Tuning a nanobody against a DUF86 domain-containing protein

The target is a DUF86 domain-containing protein from Actinomycetes, and the sequence used may be just one domain of it. The binding site comprises two helical stretches and the loop between them.

Target sequence: MNQAGDSNQVQRTLKDILDFADEVDQYVIALGESNFHEHRPTEYVAEALLHRIGEAISRLPEDFTAAHPEVSWQKMKSMRNVVAHEYGFIDYHIVWRALSTKLPEDVAAIERILRHGDLSTPASP

Starting binder, a nanobody: QLQLVESGGGLVQAGGSMRLSCAASRNTNILLMGWHRQAPGKQRELVAKIQGVKTTYADSVKGRFTISRDNTKNTVYLQMNSLKVEDTAVYYCAALPEDTFEIYWGQGTQVTVSS

Folding the sequences together gives this model.
Amino acid sequence: MNQAGDSNQVQRTLKDILDFADEVDQYVIALGESNFHEHRPTEYVAEALLHRIGEAISRLPEDFTAAHPEVSWQKMKSMRNVVAHEYGFIDYHIVWRALSTKLPEDVAAIERILRHGDLSTPASP
Amino acid sequence: QLQLVESGGGLVQAGGSMRLSCAASRNTNILLMGWHRQAPGKQRELVAKIQGVKTTYADSVKGRFTISRDNTKNTVYLQMNSLKVEDTAVYYCAALPEDTFEIYWGQGTQVTVSS
């Protein structure tokens, strides 16, 4: 019987998010902005990874995400919709900025949570 | 959370001019603002967008429409010159604020171009 409960699930979910974000860095960011604009499969990879990040965030307890406002959980979930949006309005520069600057900021915050071991859902007042 | 209020629509004769305005309800950093339109029985289409100083126009309006933005008021404008009957549509303002990273839409303003 697994006694780890929600803390193990939270830790596993956070690690999943970091793994997907690392894949964004490897398969999208590392290939450069011009490749992202000019190579449509790279955009599909970014969309798929952001979808998985959003699904993982949805599995986190609401108390946990509320206790950690230093991570922009809703912004990360919204990135998939922006990437998937028709490029008539949203251009690749906006998508690229989100992937190359905003996502790493949230990744760094998640890494700090894991490093400090604050995985419980503290009682919010 | 973000409301967009369009103004300036109405009835105009073909060949005339009209200026649309759209103001955001709060002062926040908005990455992208623009205008879409939807004619009866057609899909909504991009008309013009502005990101910083970069502007983009639909081919059907290039040279006739000019988008501009007052960043101090988070207000976007669409100057429409040499209007044609086929420009008749409901015009919608759209914006992508940085803080929510979601697209918000205005209620729409009717533009009717009579021959």
């Amino acid at each position: 019987m697994n006694q780890a409960g929600d803390s193990n699930q939270v830790q596993r979910t956070l690690k999943d998010i970091l793994d997907f974000a690392d894949e964004v860095d490897q398969y999208v960011i590392a290939l450069g902005e011009s490749n992202f604009h000019e190579h449509r499969p790279t955009e599909y990879v970014a969309e798929a990874l952001l979808h998985r990040i959003g699904e993982a965030i949805s599995r986190l307890p609401e108390d946990f995400t509320a206790a950690h406002p230093e991570v922009s959980w809703q912004k990360m979930k919204s990135m998939r919709n922006v990437v998937a949006h028709e490029y008539g309005f949203i251009d690749y520069h906006i998508v690229w900025r989100a992937l190359s600057t905003k996502l790493p900021e949230d990744v760094a915050a998640i890494e700090r949570i894991l490093r400090h071991g604050d995985l419980s859902t503290p009682a919010s007042p | 959370q973000l409301q967009l209020v369009e103004s300036g629509g109405g009835l105009v004769q073909a060949g005339g001019s009209m200026r649309l305005s759209c103001a955001a309800s709060r002062n926040t950093n908005i990455l992208l603002m623009g205008w879409h339109r939807q004619a009866p029985g057609k899909q909504r289409e991009l008309v013009a967008k502005i990101q910083g100083v970069k502007t983009t126009y639909a081919d059907s309006v290039k040279g006739r429409f000019t988008i501009s933005r007052d960043n101090t008021k988070n207000t976007v404008y669409l100057q429409m010159n040499s209007l044609k009957v086929e420009d008749t549509a409901v015009y919608y303002c759209a914006a992508l604020p940085e803080d929510t990273f979601e697209i918000y839409w205005g209620q729409g303003t009717q533009v009717t171009v009579s021959s």

All structures are computer predictions, and every outcome comes from comparing modelled interfaces, not from measurement. Residues are numbered sequentially along each chain, without an antibody scheme.

At the start, binder Leu32, His36, Lys49, Ala94 and Ile103 gather around Phe89 in the target loop, while binder Phe101 lies against the helices. Each variant is made from, and compared with, the best binder so far, called the working design. Mutations always refer to the binder, whose three variable loops are CDR1, CDR2 and CDR3.

What happens with p.Gln51Val in CDR2 and p.Glu98Asp in CDR3?

Result: The variant ranks lower. Gln51 rests against target Ile94, which valine hardly reaches. Asp98 keeps the salt bridge to target Lys102 but loses a backbone hydrogen bond to target Lys75. A new salt bridge between binder Lys49 and target Asp91 apparently does not compensate.

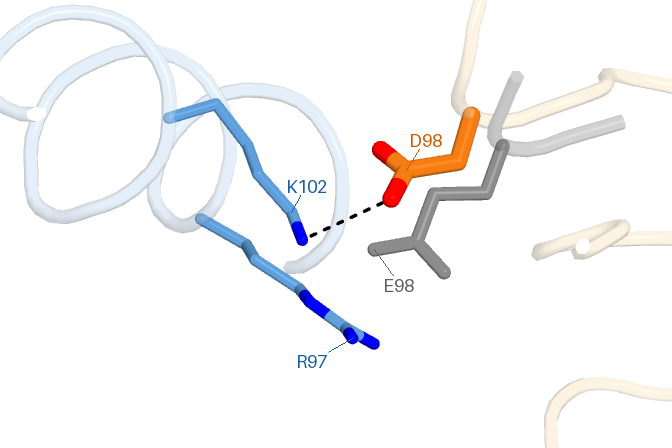
The p.Glu98Asp mutation beside target Arg97 and Lys102, with the old side chain gray, the new one orange and target residues blue. Throughout, dashed lines are the polar contacts of just the one model drawn; some don't hold up in repeat predictions, and the text doesn't count them.

How does the binder fare with p.Thr100Ser and p.Phe101Ile, both in CDR3?

Result: Predicted binding is reduced, and the binder cannot be placed reliably. Thr100 only grazes the target, but Phe101 spreads across target Lys75, Ser78, Met79, Val82, Ile94 and Ala98. A smaller, branched isoleucine may cover that surface poorly, though the serine could also contribute.

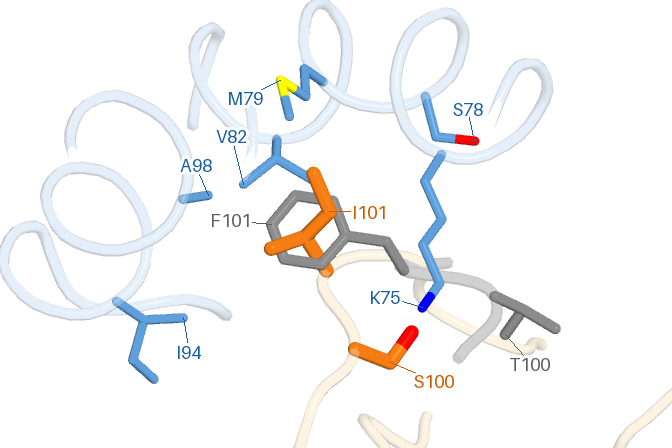
The p.Phe101Ile and p.Thr100Ser mutations with target Lys75, Ser78, Met79, Val82, Ile94 and Ala98.

What if p.Leu32Thr in CDR1 accompanies p.Phe101Tyr?

Result: The ranking is about the same. Leu32 touches target Phe89, Ile90 and Ile94, whereas threonine keeps only Phe89. Tyr101 still covers target Lys75, Met79, Val82 and Ala98, and binder Leu31 picks up target Ile94. The retained ring and this neighbouring contact may cushion the losses.

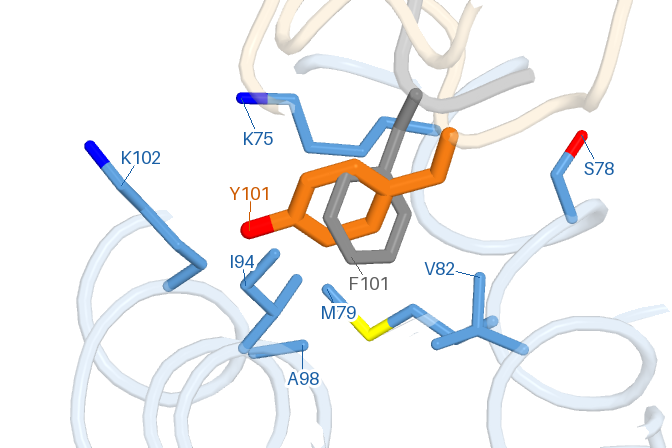
The p.Phe101Tyr mutation among target residues including Lys75, Met79, Val82 and Ala98.

Where do p.Leu32Val in CDR1 and p.Leu96Thr in CDR3 leave the design?

Result: It ranks worse, with no dependable model of the complex. Both leucines lie against target Ile90 and Ile94, so shortening them together probably leaves this hydrophobic patch poorly covered.

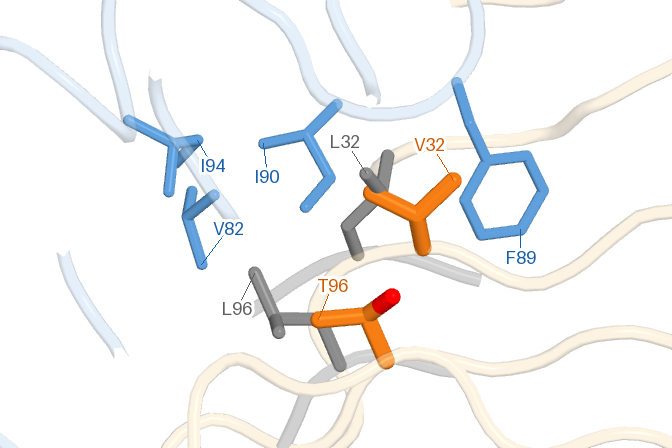
The p.Leu32Val and p.Leu96Thr mutations with target Val82, Phe89, Ile90 and Ile94.

What follows from p.Gly34Gln in CDR1 and p.Lys49Tyr in CDR2?

Result: Computed binding goes down. Lys49 hydrogen-bonds to the backbone of target Gly88 and Phe89, while tyrosine merely brushes Phe89. Gln34 gains a bond to the backbone of target Tyr87, but binder Leu32, His36 and Ala94 all lose their packing against target Phe89. The binder seems to trade an enclosed aromatic ring for a poorer hold nearby.

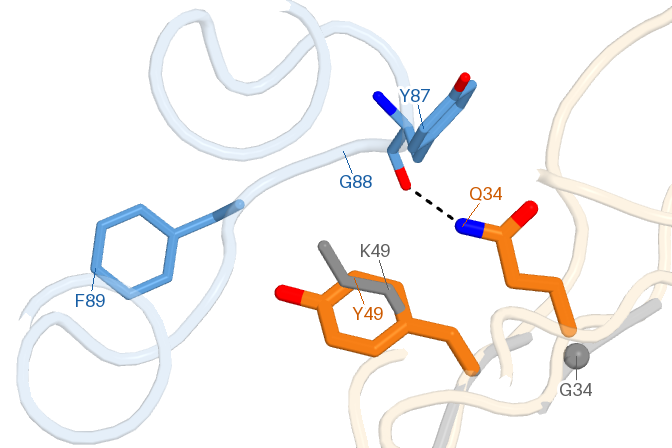
The p.Lys49Tyr and p.Gly34Gln mutations with target Tyr87, Gly88 and Phe89, the old binder overlaid on the new pose.

How do the CDR3 mutations p.Glu98His and p.Asp99Gln affect the ranking?

Result: This pair ranks lower. His98 makes no lasting contact, giving up the salt bridge to target Lys102 and the backbone hydrogen bond to target Lys75. Position 99 stays marginal, and binder Leu32 and Phe101 slip off target Ile94. Removing negative charges near target lysines is a plausible cost.

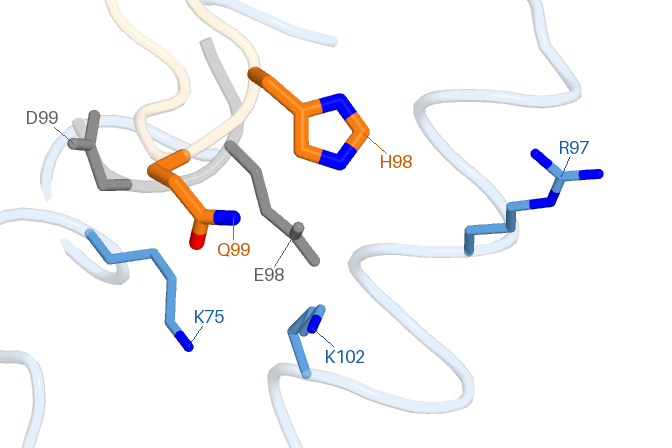
The p.Glu98His and p.Asp99Gln mutations with target Lys75, Arg97 and Lys102.

What comes of p.Leu96Tyr and p.Glu102Leu, also in CDR3?

Result: Predicted binding is essentially unchanged. Tyr96 keeps target Ile90 and Ile94 and adds Val82, while Leu102 settles against target Ser78, which glutamate only skims. Among other shifts, binder Leu32 loses target Ile90 and binder Phe101 loses target Ile94, so gains and losses may cancel.

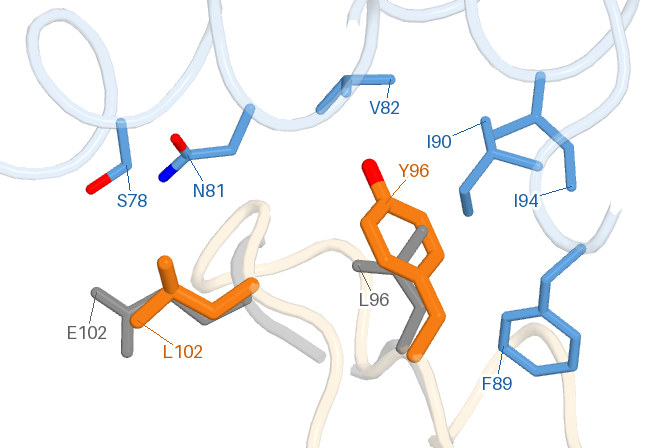
The p.Leu96Tyr and p.Glu102Leu mutations with target residues including Ser78, Val82, Ile90 and Ile94.

What about p.Leu32Trp in CDR1 with p.Glu102Tyr in CDR3?

Result: The variant ranks far worse, and its placement is uncertain. Tryptophan may be too bulky for the space leucine fills beside target Phe89, Ile90 and Ile94, although its effect cannot be separated from the tyrosine's.

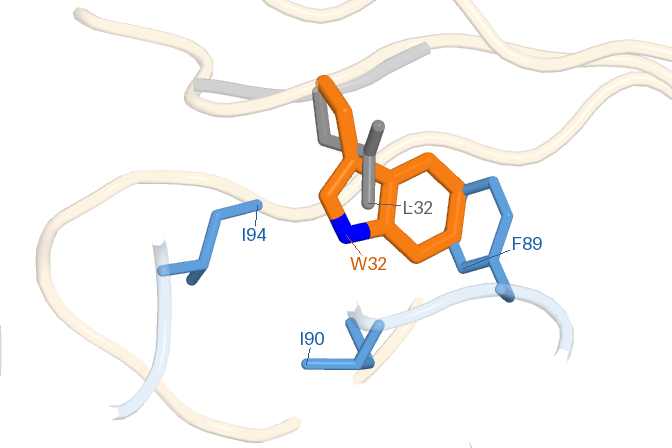
The p.Leu32Trp mutation with target Phe89, Ile90 and Ile94, the variant overlaid on the working design's pose.

How does p.Leu31Phe in CDR1 combine with p.Phe101Trp in CDR3?

Result: Computed binding stays about level. Leu31 scarcely meets target Arg97, whereas Phe31 lies against both it and target Ile94. Trp101 keeps much of the helical contact, again suggesting that this position accepts different aromatic rings. Perhaps offsetting the gains, binder Leu32 loses target Ile90 and binder Gln51 loses target Ile94.

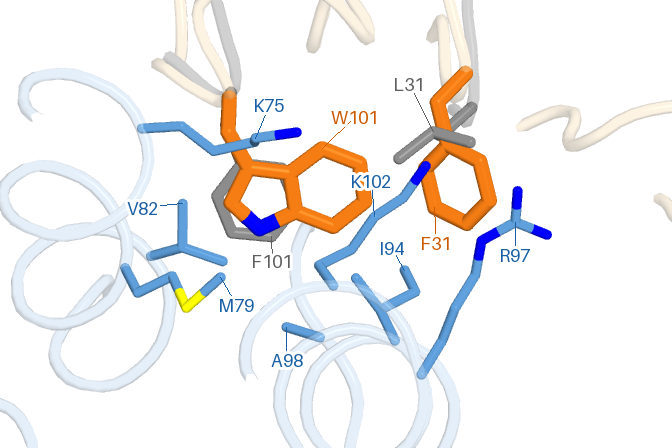
The p.Phe101Trp and p.Leu31Phe mutations with target residues including Met79, Val82, Ile94 and Arg97.

What is the effect of p.Leu32Pro in CDR1 and p.Lys54Arg in CDR2?

Result: Predicted binding is greatly reduced, and no trustworthy complex emerges. Lys54 only grazes target Asp91, while Leu32 is central to the hydrophobic contact. Proline restricts the backbone and removes its amide hydrogen, making it the likelier cause.

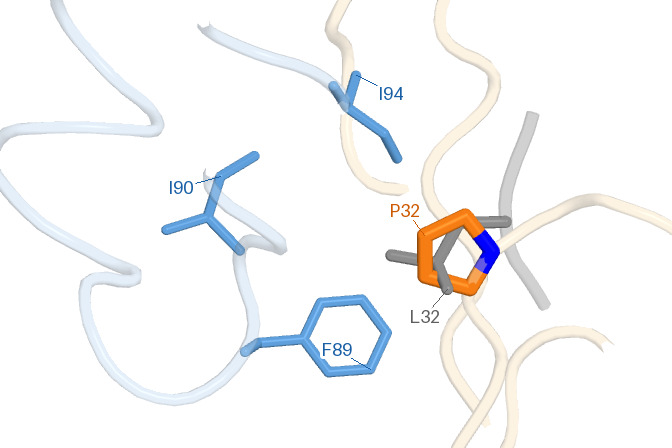
The p.Leu32Pro mutation with target Phe89, Ile90 and Ile94.

How does the design respond to p.Gln51Phe in CDR2 and p.Ala94Tyr in CDR3?

Result: It ranks far lower, without a reliable bound arrangement. The small binder Ala94 sits directly against target Phe89, so tyrosine could crowd that ring out. The effect of phenylalanine replacing glutamine beside target Ile94 remains unresolved.

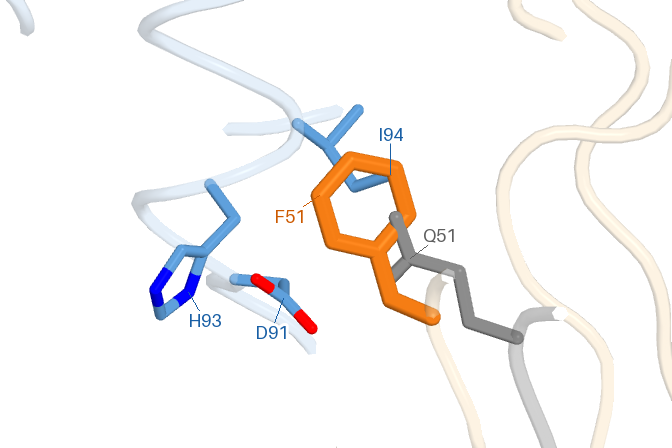
The p.Gln51Phe mutation with target Asp91, His93 and Ile94.

What do p.Gln51Tyr in CDR2 and p.Pro97Asp in CDR3 bring?

Result: The variant ranks far higher and becomes the working design, carrying both mutations forward. Tyr51 keeps glutamine's contact with target Ile94, adds packing against target Asp91 and hydrogen-bonds to target Arg97. A ring with a polar tip seems well suited to this mixed surface. Position 97 has no stable contact before or after, but replacing proline may let CDR3 rearrange, so neither mutation earns sole credit.

Elsewhere, binder Arg44 forms a salt bridge with target Glu86, and binder Lys49 adds a bond to the backbone of target Ile90. Binder Glu98 leaves target Lys102 and now lies against target Ile94.

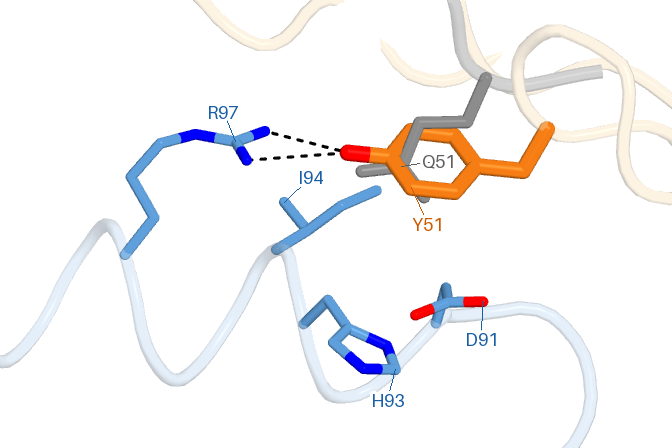
The p.Gln51Tyr mutation with target Asp91, His93, Ile94 and Arg97.

On this background, what happens with p.Leu32Ile in CDR1 and p.Glu98Arg in CDR3?

Result: Computed binding goes down sharply, leaving the binder's position unclear. In the working design Glu98 forms a salt bridge with target Arg97, so reversing its charge probably introduces repulsion. Isoleucine branches closer to the backbone than leucine and may also fit less well beside target Phe89.

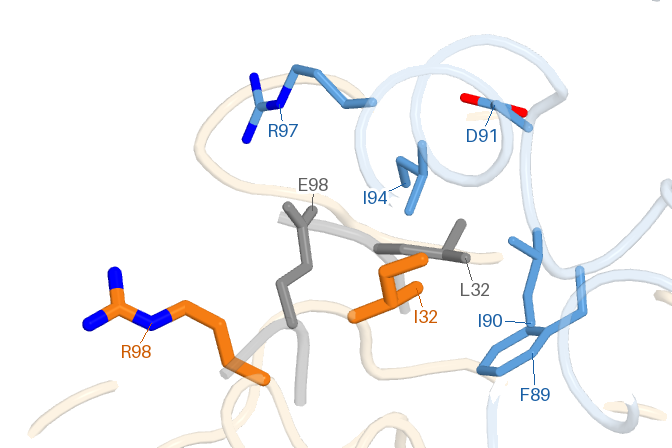
The p.Leu32Ile and p.Glu98Arg mutations with target Phe89, Ile90, Asp91, Ile94 and Arg97.

How do p.Gly34Tyr in CDR1 and p.Ala95Ile in CDR3 fare?

Result: Together they rank far worse and yield no convincing complex. Both original residues are tiny and lie at the edge of target Phe89. Large replacements may obstruct its approach or disturb the nanobody's own packing.

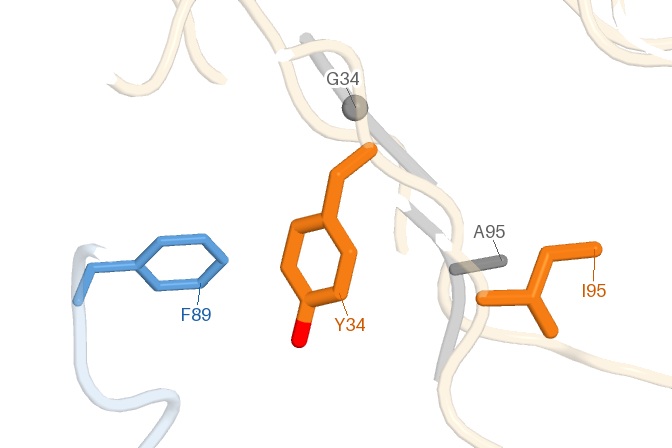
The p.Gly34Tyr and p.Ala95Ile mutations with target Phe89.

What if p.Lys54Arg in CDR2 is paired with p.Asp99Glu in CDR3?

Result: Predicted binding is improved, and both mutations join the working design. Arg54 preserves the salt bridge that Lys54 now makes with target Asp91, and adds packing and a hydrogen bond with target His93. Its broad, flat guanidinium group plausibly serves both partners. Glu99 loses aspartate's backbone hydrogen bond to target Lys75, so the contacts point toward arginine, though no variant isolates it. Its earlier poor showing may reflect the accompanying proline.

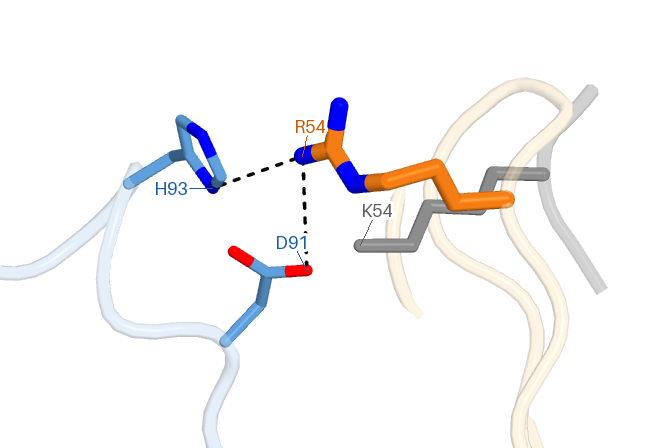
The p.Lys54Arg mutation with target Asp91 and His93.

Where do p.Met33Leu in CDR1 and p.Glu102Ser in CDR3 lead?

Result: The design ranks much lower and cannot be positioned with confidence. Glu102 now hydrogen-bonds to target Ser78, which serine may be too short to reach. Met33 hardly contacts target Phe89 but could support the binder's fold. The contacts alone do not explain so large a drop.

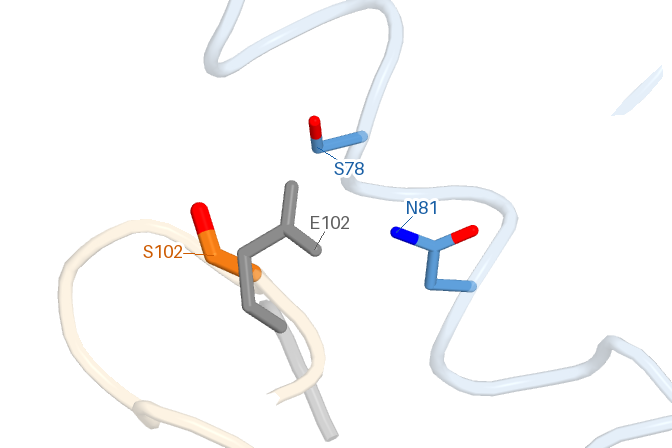
The p.Glu102Ser mutation with target Ser78 and Asn81.

What is the outcome of p.Thr55Ile in CDR2 and p.Asp97Ile in CDR3?

Result: The variant ranks about equally, so the working design stays. Neither position holds a steady target contact before or after. Among several indirect shifts, binder Tyr51 loses its hydrogen bond to target Arg97, while binder Leu31 gains target Ile94. This suggests that neither that bond nor aspartate at binder position 97 is indispensable.

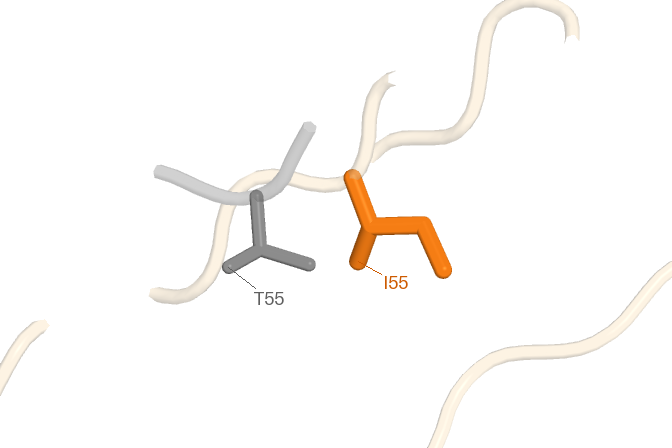
The p.Thr55Ile mutation, with no target residue near enough to be drawn.

The best design overall carries p.Gln51Tyr, p.Lys54Arg, p.Pro97Asp and p.Asp99Glu. It ranks far higher than the start, and its interface is predicted with confidence.

Final sequence: QLQLVESGGGLVQAGGSMRLSCAASRNTNILLMGWHRQAPGKQRELVAKIYGVRTTYADSVKGRFTISRDNTKNTVYLQMNSLKVEDTAVYYCAALDEETFEIYWGQGTQVTVSS

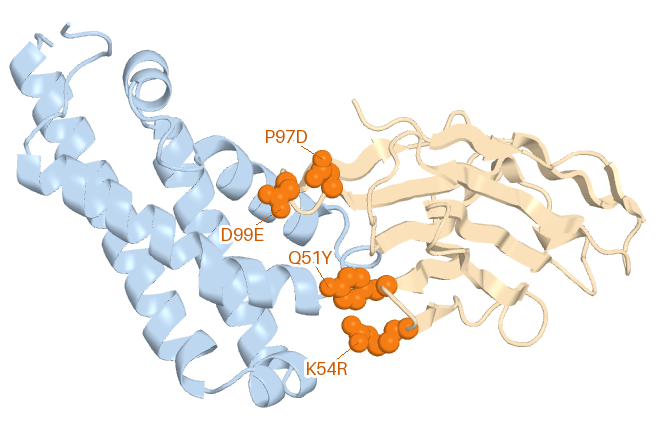
The whole final complex, with the target pale blue, the binder pale orange and side chains that differ from the start as orange spheres.

Against this target, the predictions favor a snug enclosure for target Phe89, built from binder Leu32, His36, Lys49, Ala94 and Ile103, with the lysine bonding to the target loop's backbone. Binder Leu32 and Leu96 cover target Ile90 and Ile94, and an aromatic residue at binder position 101 covers the helices. In the pairs tried, threonine at 32, tyrosine at 96 and tyrosine or tryptophan at 101 are tolerated without clear benefit.

Around that hydrophobic core, the predictions favor polar partners: binder Tyr51 beside target Asp91, Ile94 and Arg97, binder Arg54 at target Asp91 and His93, binder Arg44 at target Glu86, and binder Glu98 and Glu102 at target Arg97 and Ser78, respectively.

Because the mutations come in pairs, what to avoid is an inference. The predictions argue against enlarging binder Gly34, Ala94 or Ala95, placing proline or tryptophan at 32, shortening both Leu32 and Leu96, replacing Lys49 or Glu98, combining leucine at 33 with serine at 102, and removing the aromatic ring at 101.